# Fitting a minibinder around a Legionella Nudix protein

A tryptophan sits at the heart of this binding site on a MutT/nudix family transporter protein from Legionella. Around it lie a hydrophobic patch, a strand with backbone available for pairing, and several loops. Here we follow a 63-residue minibinder as mutations change the way it meets that surface. All structures and effects on binding are computed rather than measured, so they may be mistaken.

Target sequence: MSTQSAVIVLHDQETDSIVLTKRSAHLNHHPGEICFPGGRWEAQDSSLWFTALRELKEELAIDSTRVQLIDHLQPEITLNNVIIYPWLASIANIKPYAMNKNEVDEVILLPMQEVKKMDNYCSIFLEKNGRSFESCRYIPGNYFVWGATARIMKQLTQNLF

Starting binder: MKKEETFKEFLKEIVEHMEKNPKEKVGLGDFTLEELEEWYKDDEEKKELIKKLRELREKIKKQ

Folding the sequences together gives this model.
Amino acid sequence: MSTQSAVIVLHDQETDSIVLTKRSAHLNHHPGEICFPGGRWEAQDSSLWFTALRELKEELAIDSTRVQLIDHLQPEITLNNVIIYPWLASIANIKPYAMNKNEVDEVILLPMQEVKKMDNYCSIFLEKNGRSFESCRYIPGNYFVWGATARIMKQLTQNLF
Amino acid sequence: MKKEETFKEFLKEIVEHMEKNPKEKVGLGDFTLEELEEWYKDDEEKKELIKKLRELREKIKKQ
């Protein structure tokens, strides 16, 4: 059994923004993390795309009928070998939505024009036992967005939408 | 704009931010806190920053 995860890189067309969430400070795993909606694959999921849609509905009460799949992005592997499969999708307007207060503290909309600028990303070098490992962060705003989330966002600098 | 930074510098930024914003929990990216503690258990400078980070995060969780 794989410990695979899926996220939805959701483009809100109304605001021309990508949709991130800040995870509840009370969650056991990754509390306070700013990340895409998503979660772990579960046995009832017919696909990793279904995983992403199930988690979107659970976190924000956004029904899958409002969402159009555009493409997949490249999987990102965390430094601790979790594989994250990102799905690029669009929605005409994320409103209405309702945050699941047990899971989500905040919805964050980042302008696509800023997300697509390569200069808005900075490399972070993790040193361990004389080796250097590269990750990255998204610089703009008062947010700490980094790691796999920032690496997935950085892929958008190469996309046409 | 800064093109790169070390993880030690980044951890310091997180700690300083949380000290100034004591109700805000900052995520640790690829790591859980426990994973980060294990990864740097033998690095005294980063270990001390991570200990401070745990203390700050626990203040947010406690009632």

The binder's N-terminal segment pairs with the backbone of target Ser123 and Phe125. Its first helix covers a patch formed by that tryptophan, Trp146, together with target Ile124 and Phe144. The loop that follows runs past target Gly32 and Glu33 toward Leu79, and the second helix reaches target Asn80 and Lys128.

Each design is compared with the working design, meaning the best one so far. Mutations carry forward only when they improve on it, and they always refer to binder positions.

## The paired strand and the loop entrance

The first design combines E5T in the strand, H17F in the first helix and R57L in the third helix, and together they are expected to hurt. Binder Thr5 keeps the backbone pairing and lies against target Cys122 and Ile124, but gives up glutamate's salt bridge to target Arg137. Binder Phe17 meets target Phe144 as histidine does, while Leu57 loses a glancing contact with target Pro31. With the changes made together, none can be singled out as the cause.

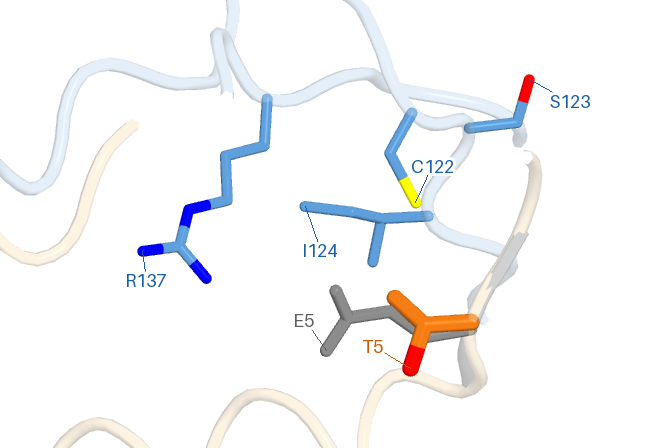
E5T beside target Cys122, Ser123, Ile124 and Arg137, with the old side chain in gray, the new one in orange and target residues in blue. In every panel, a dashed line is a polar contact in that particular model; the text goes by what most predictions agree on, which may be fewer bonds.

E4Q, also in the strand, is predicted to be tolerated, with no real gain. Glutamine rests against target Ser123 and Phe125 just as glutamate does, which suggests that the negative charge contributes little here.

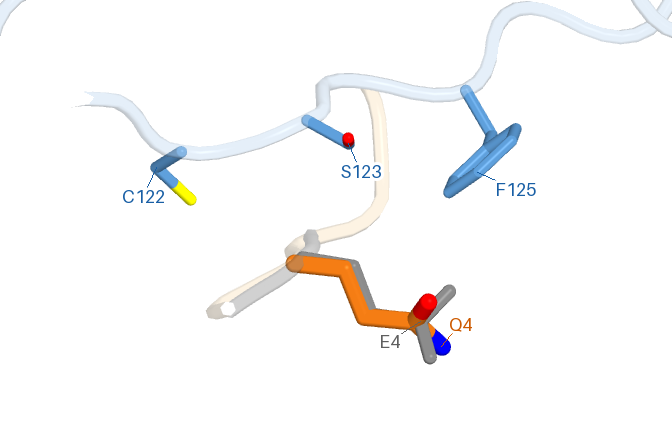
E4Q with target Cys122, Ser123 and Phe125.

At the loop entrance, K25F is expected to make little difference. Phenylalanine retains the backbone hydrogen bond to target Lys22 and the contacts with Ala25 and Pro31. It also reaches target Gly32, but cannot make lysine's hydrogen bond to the Ala25 backbone. The added packing may roughly offset the polar contacts lost here and elsewhere.

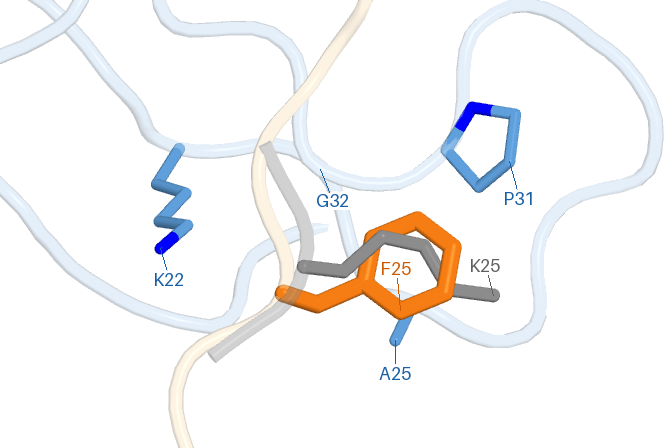
K25F among target Lys22, Ala25, Pro31 and Gly32.

## The loop exit and the second helix

At the other end of the loop, F31L is predicted to be advantageous. Phenylalanine touches target Leu79 and Leu126, whereas leucine keeps only Leu79, and binder Trp39 loses a backbone hydrogen bond to target Lys128. These contacts do not explain the gain, though the smaller side chain may fit more comfortably. F31L enters the working design.

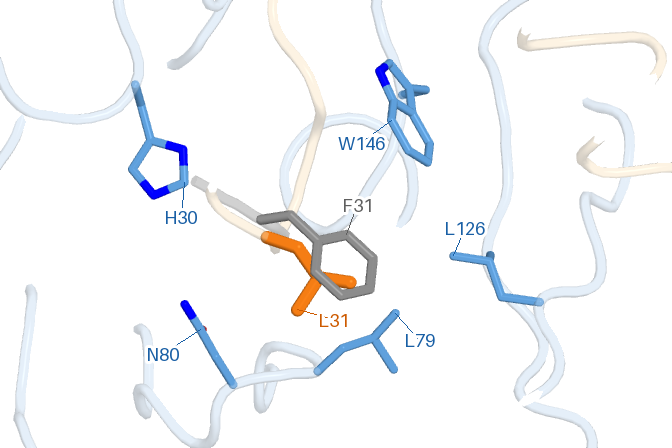
F31L near target Leu79, Asn80, Leu126 and Trp146.

W39E, in the second helix, is expected to hurt. The binder's tryptophan spreads across target Leu79, Glu127, Lys128 and Phe133. Glutamate finds a hydrogen bond to the backbone of target Asn129, but leaves Leu79 and Phe133 behind and brings its negative charge close to Glu127. Lost hydrophobic contact and charge repulsion are both plausible costs.

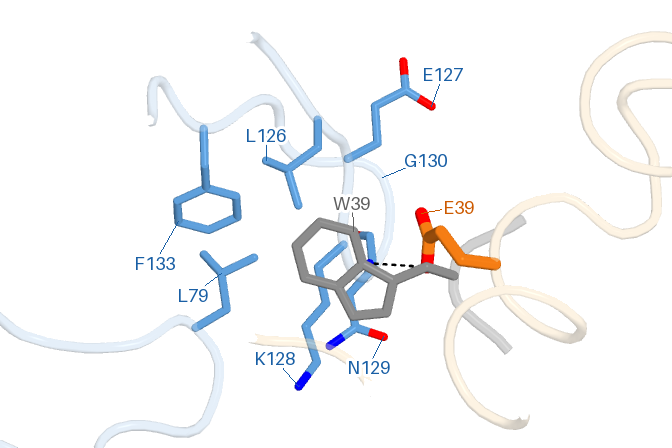
W39E with target Leu79, Glu127, Lys128, Asn129 and Phe133.

## From the strand to the first helix

Reversing a charge in the strand with E4K is predicted to be neutral. Lysine stays against target Phe125 while losing touch with Ser123. As with glutamine, the nonpolar stem of the side chain may supply all that this position needs.

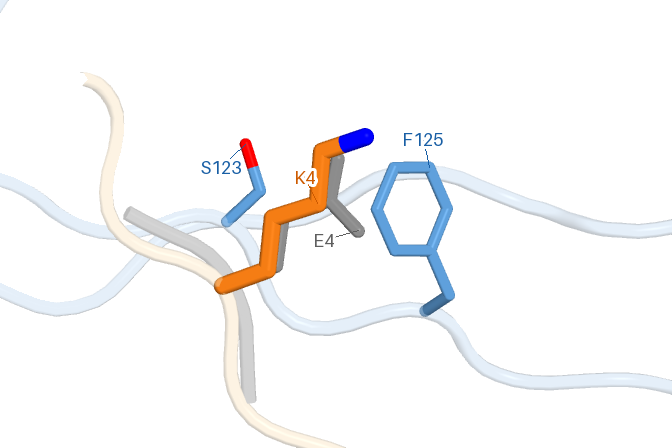
E4K alongside target Ser123 and Phe125.

I14V shortens a side chain in the first helix and is expected to leave binding about the same. Valine still reaches target Phe144, so isoleucine's extra carbon appears dispensable.

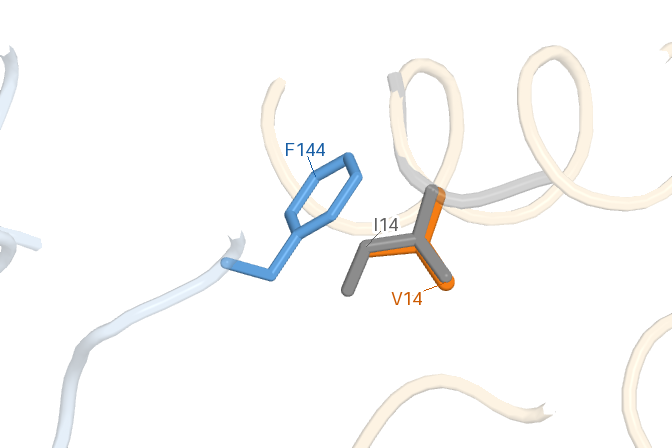
I14V next to target Phe144.

## The aromatic patch and its neighboring loops

Combining F10M in the first helix with G27L and D30T in the loop is predicted to be severely damaging. In the working design, binder Phe10 nestles among target Ile124, Arg137, Phe144 and Trp146, and the binder's Gly27 backbone bonds to target Gly32 and Trp146. Binder Asp30 forms a salt bridge with target Arg151 and hydrogen bonds to Leu79, Asn80 and Ala148. The mutant cannot be placed reliably on the target, leaving its contacts uncertain and each mutation's share of the damage unknown.

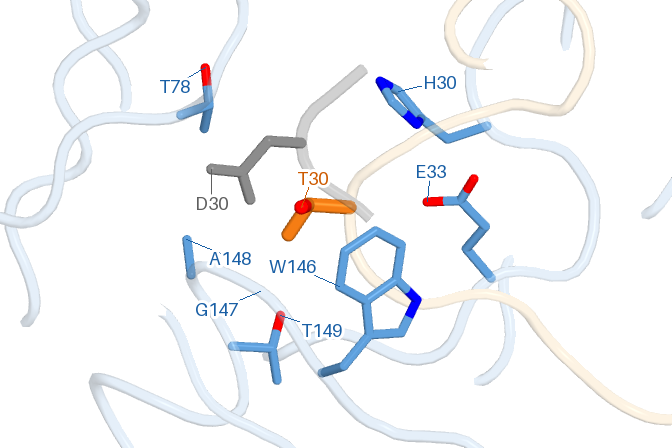
D30T with target residues including Thr78, Trp146, Gly147 and Ala148.

G27Y on its own is expected to hurt badly. Tyrosine presses against target Lys22, Pro31, Gly32 and Glu33, but glycine's backbone hydrogen bonds disappear, as do those from binder Leu28 and Gly29 to target Glu33. Making room for the ring probably shifts the loop out of its close fit.

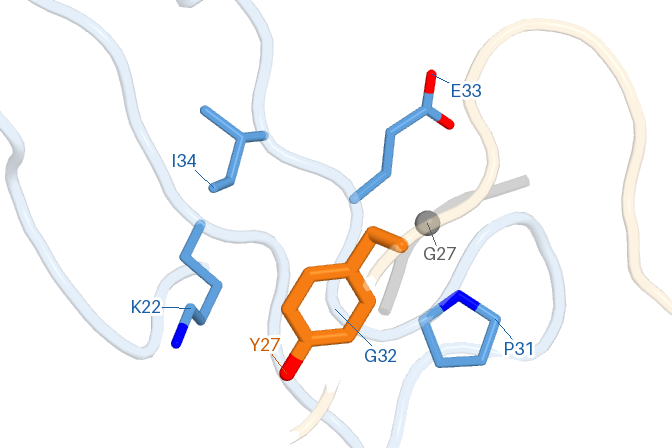
G27Y among target Lys22, Pro31, Gly32 and Glu33.

In the first helix, F10D is predicted to be highly damaging. It removes the ring that sits against target Ile124, Arg137, Phe144 and Trp146, and no dependable bound arrangement emerges. Even with an arginine nearby, stripping water from a small, charged aspartate is likely to be costly in such a hydrophobic spot.

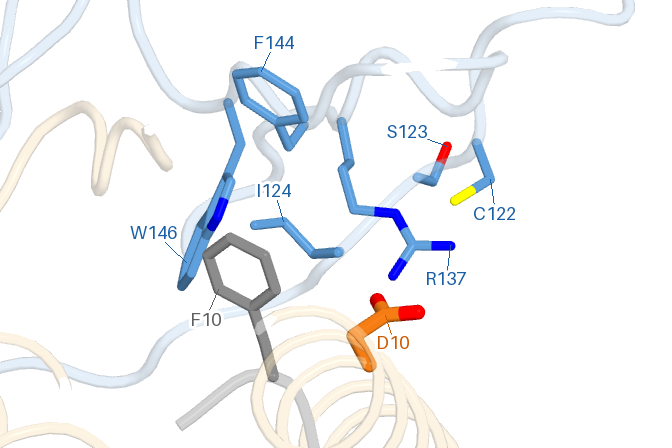
F10D with target Ile124, Arg137, Phe144 and Trp146.

The second-helix mutation E35S is expected to hurt. Glutamate lies against target Asn80 and hydrogen bonds to it, while serine makes no lasting contact with the target. Serine can form hydrogen bonds too, but it seems too short to span this gap.

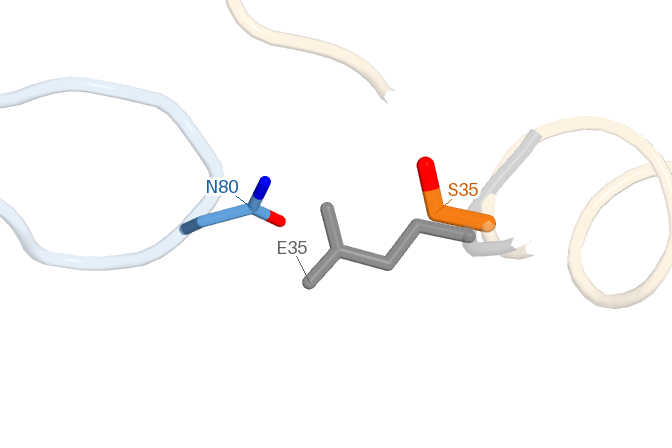
E35S and target Asn80.

Adding a hydroxyl group through F10Y is predicted to be tolerated, without improvement. Tyrosine preserves the contacts with target Ile124, Arg137, Phe144 and Trp146 and adds a hydrogen bond to the Phe144 backbone. Other contacts rearrange, and binder Asp30 loses its salt bridge to target Arg151, so the gains and losses may cancel.

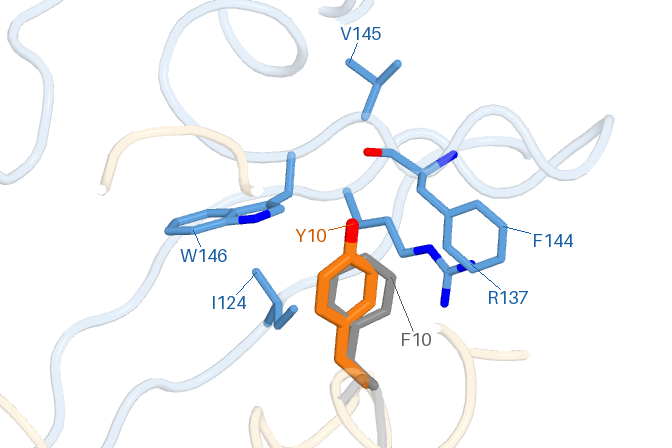
F10Y beside target Ile124, Arg137, Phe144 and Trp146.

Tried alone, G27L is predicted to be very damaging. Leucine contacts target His30, Pro31 and Glu33 and keeps the backbone bond to Trp146, but loses the one to Gly32. Backbone bonds from binder Lys25 to target Lys22 and from binder Leu28 to target Glu33 also vanish. This mutation could therefore account for the earlier triple mutant's result, although that does not show F10M or D30T to be harmless.

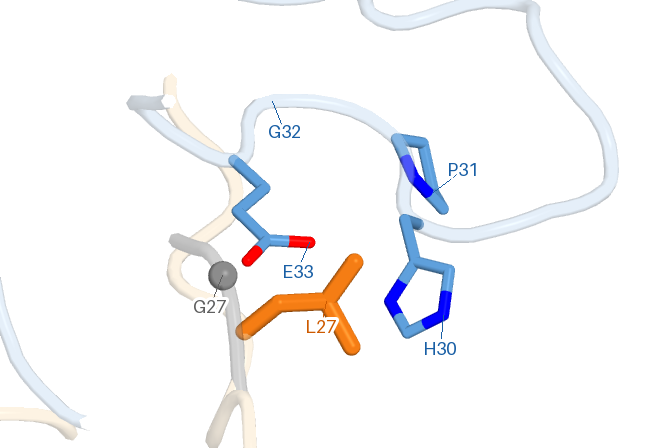
G27L with target His30, Pro31, Gly32 and Glu33.

Back in the first helix, F10H is expected to help. Histidine meets the same target residues as phenylalanine: Ile124, Arg137, Phe144 and Trp146. Nearby, binder Glu5 gains contact with target Cys122 and Ile124. Taken with the tyrosine and aspartate results, this suggests that the site suits a flat ring, though the ring's own contacts do not reveal why histidine is preferred. F10H joins F31L in the working design.

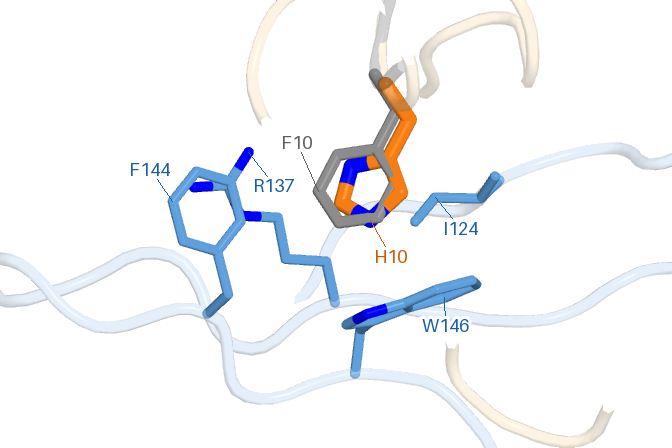
F10H among target Ile124, Arg137, Phe144 and Trp146.

## The N-terminal segment and the central loop

On this updated background, E4K is again predicted to be neutral. Either side chain leans on target Phe125, further evidence that charge matters little at this binder position.

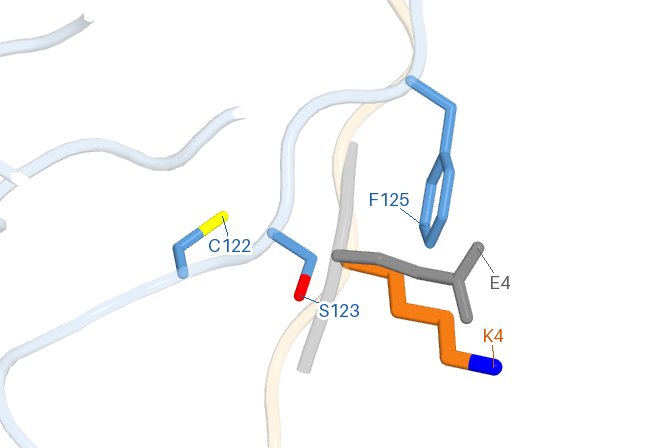
E4K near target Cys122, Ser123 and Phe125.

One residue along, E5L is expected neither to help nor to hurt. Leucine gives up the salt bridge to target Arg137 and the contact with Ile124, but still touches Cys122 and pairs with the backbone of Ser123 and Phe125. Binder His10 picks up a hydrogen bond to target Arg137, which may compensate.

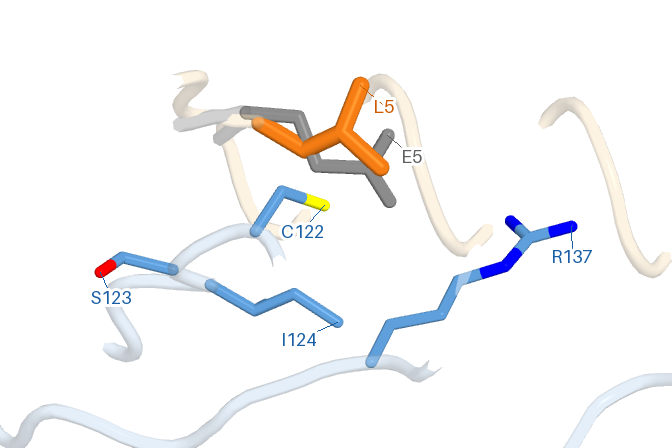
E5L with target Cys122, Ser123, Ile124 and Arg137.

K3F, just ahead of the strand, is predicted to be tolerated but brings no benefit. Lysine and phenylalanine make the same backbone hydrogen bond with target Ser123, an interaction that needs no particular side chain.

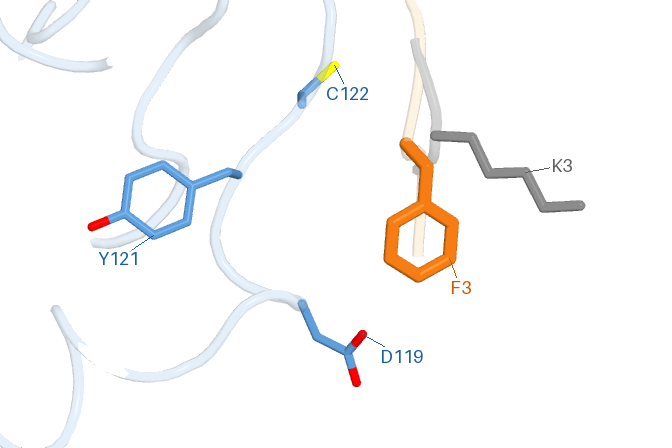
K3F beside target Asp119, Tyr121 and Cys122.

A design with M1Y at the N-terminus, H17F in the first helix and K25M in the loop is predicted to be advantageous. Where binder Met1 only grazes target Asp119 and Asn120, tyrosine settles against Asn120, Ile139 and Pro140. Binder Phe17 maintains the contact with target Phe144. Binder Met25 trades lysine's hydrogen bond to target Ala25 for added contact with Gly32, and in the third helix binder Lys61 now reaches target Leu27 and Pro31.

The tyrosine's new packing is an appealing explanation, but none of these mutations is tested alone, and H17F also appears in the less favorable first design. All three pass into the working design.

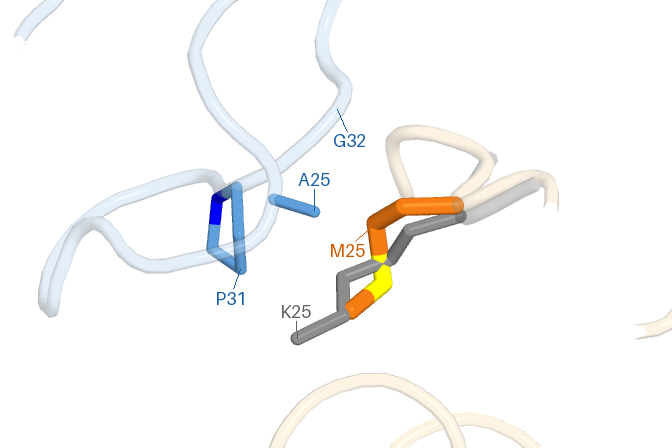
K25M alongside target Ala25, Pro31 and Gly32.

In the central loop, G27R is expected to hurt greatly. Arginine forms a salt bridge with target Glu33 and lies against Trp146, yet the backbone bond to Gly32 is lost. Binder Met25 also loses its backbone bond to target Lys22 and its contact with Ala25. Even a complementary charge apparently cannot make up for disturbing this loop.

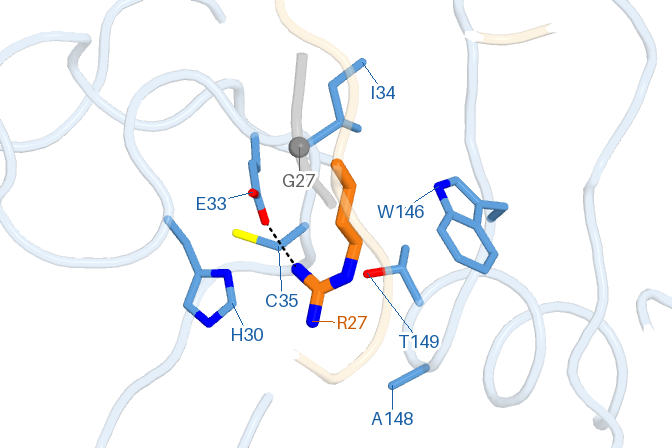
G27R with target residues including His30, Glu33 and Trp146.

## What this target wants from a binder

The best design overall carries M1Y, F10H, H17F, K25M and F31L. It is predicted to be far better than the starting binder, and its interface is modelled with confidence.

Final binder: YKKEETFKEHLKEIVEFMEKNPKEMVGLGDLTLEELEEWYKDDEEKKELIKKLRELREKIKKQ

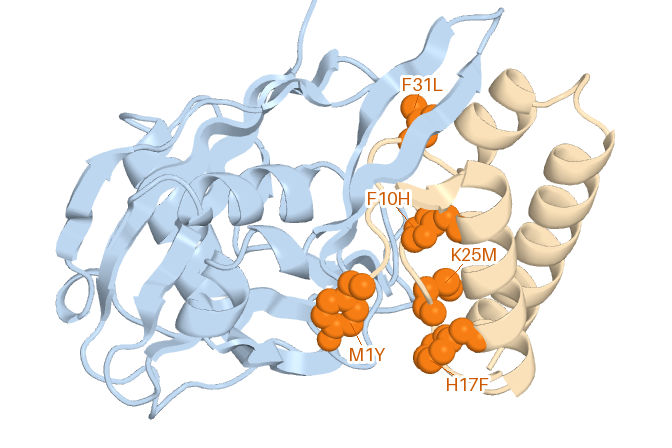
The whole final complex, with the target in pale blue, the binder in pale orange and side chains that differ from the start as orange spheres.

The predictions favor a loop whose backbone lies directly against target Gly32 and Glu33, with glycine at binder position 27. Tyrosine, leucine and arginine each add side-chain contacts there, yet each breaks the bond to Gly32 and fares far worse. Farther along, leucine is preferred to phenylalanine at position 31, beside target Leu79. Binder Asp30 looks worth keeping for its polar network, although it is never changed alone.

Over target Phe144 and Trp146, the predictions favor a ring at binder position 10: histidine does best, with phenylalanine and tyrosine about level. Either isoleucine or valine serves at position 14. In the second helix, the preference is for a broad hydrophobic side chain such as tryptophan at position 39, and for a polar one at position 35 that is long enough to reach target Asn80.

The N-terminal segment seems to rely mainly on backbone pairing with target Ser123 and Phe125, leaving some freedom in the side chains at binder positions 3 to 5. Binder Tyr1, Phe17 and Met25 are favored as a set. The changes to avoid, according to these predictions, are bulk at position 27, aspartate at position 10, a short side chain at position 35, and a negative charge at position 39 next to target Glu127.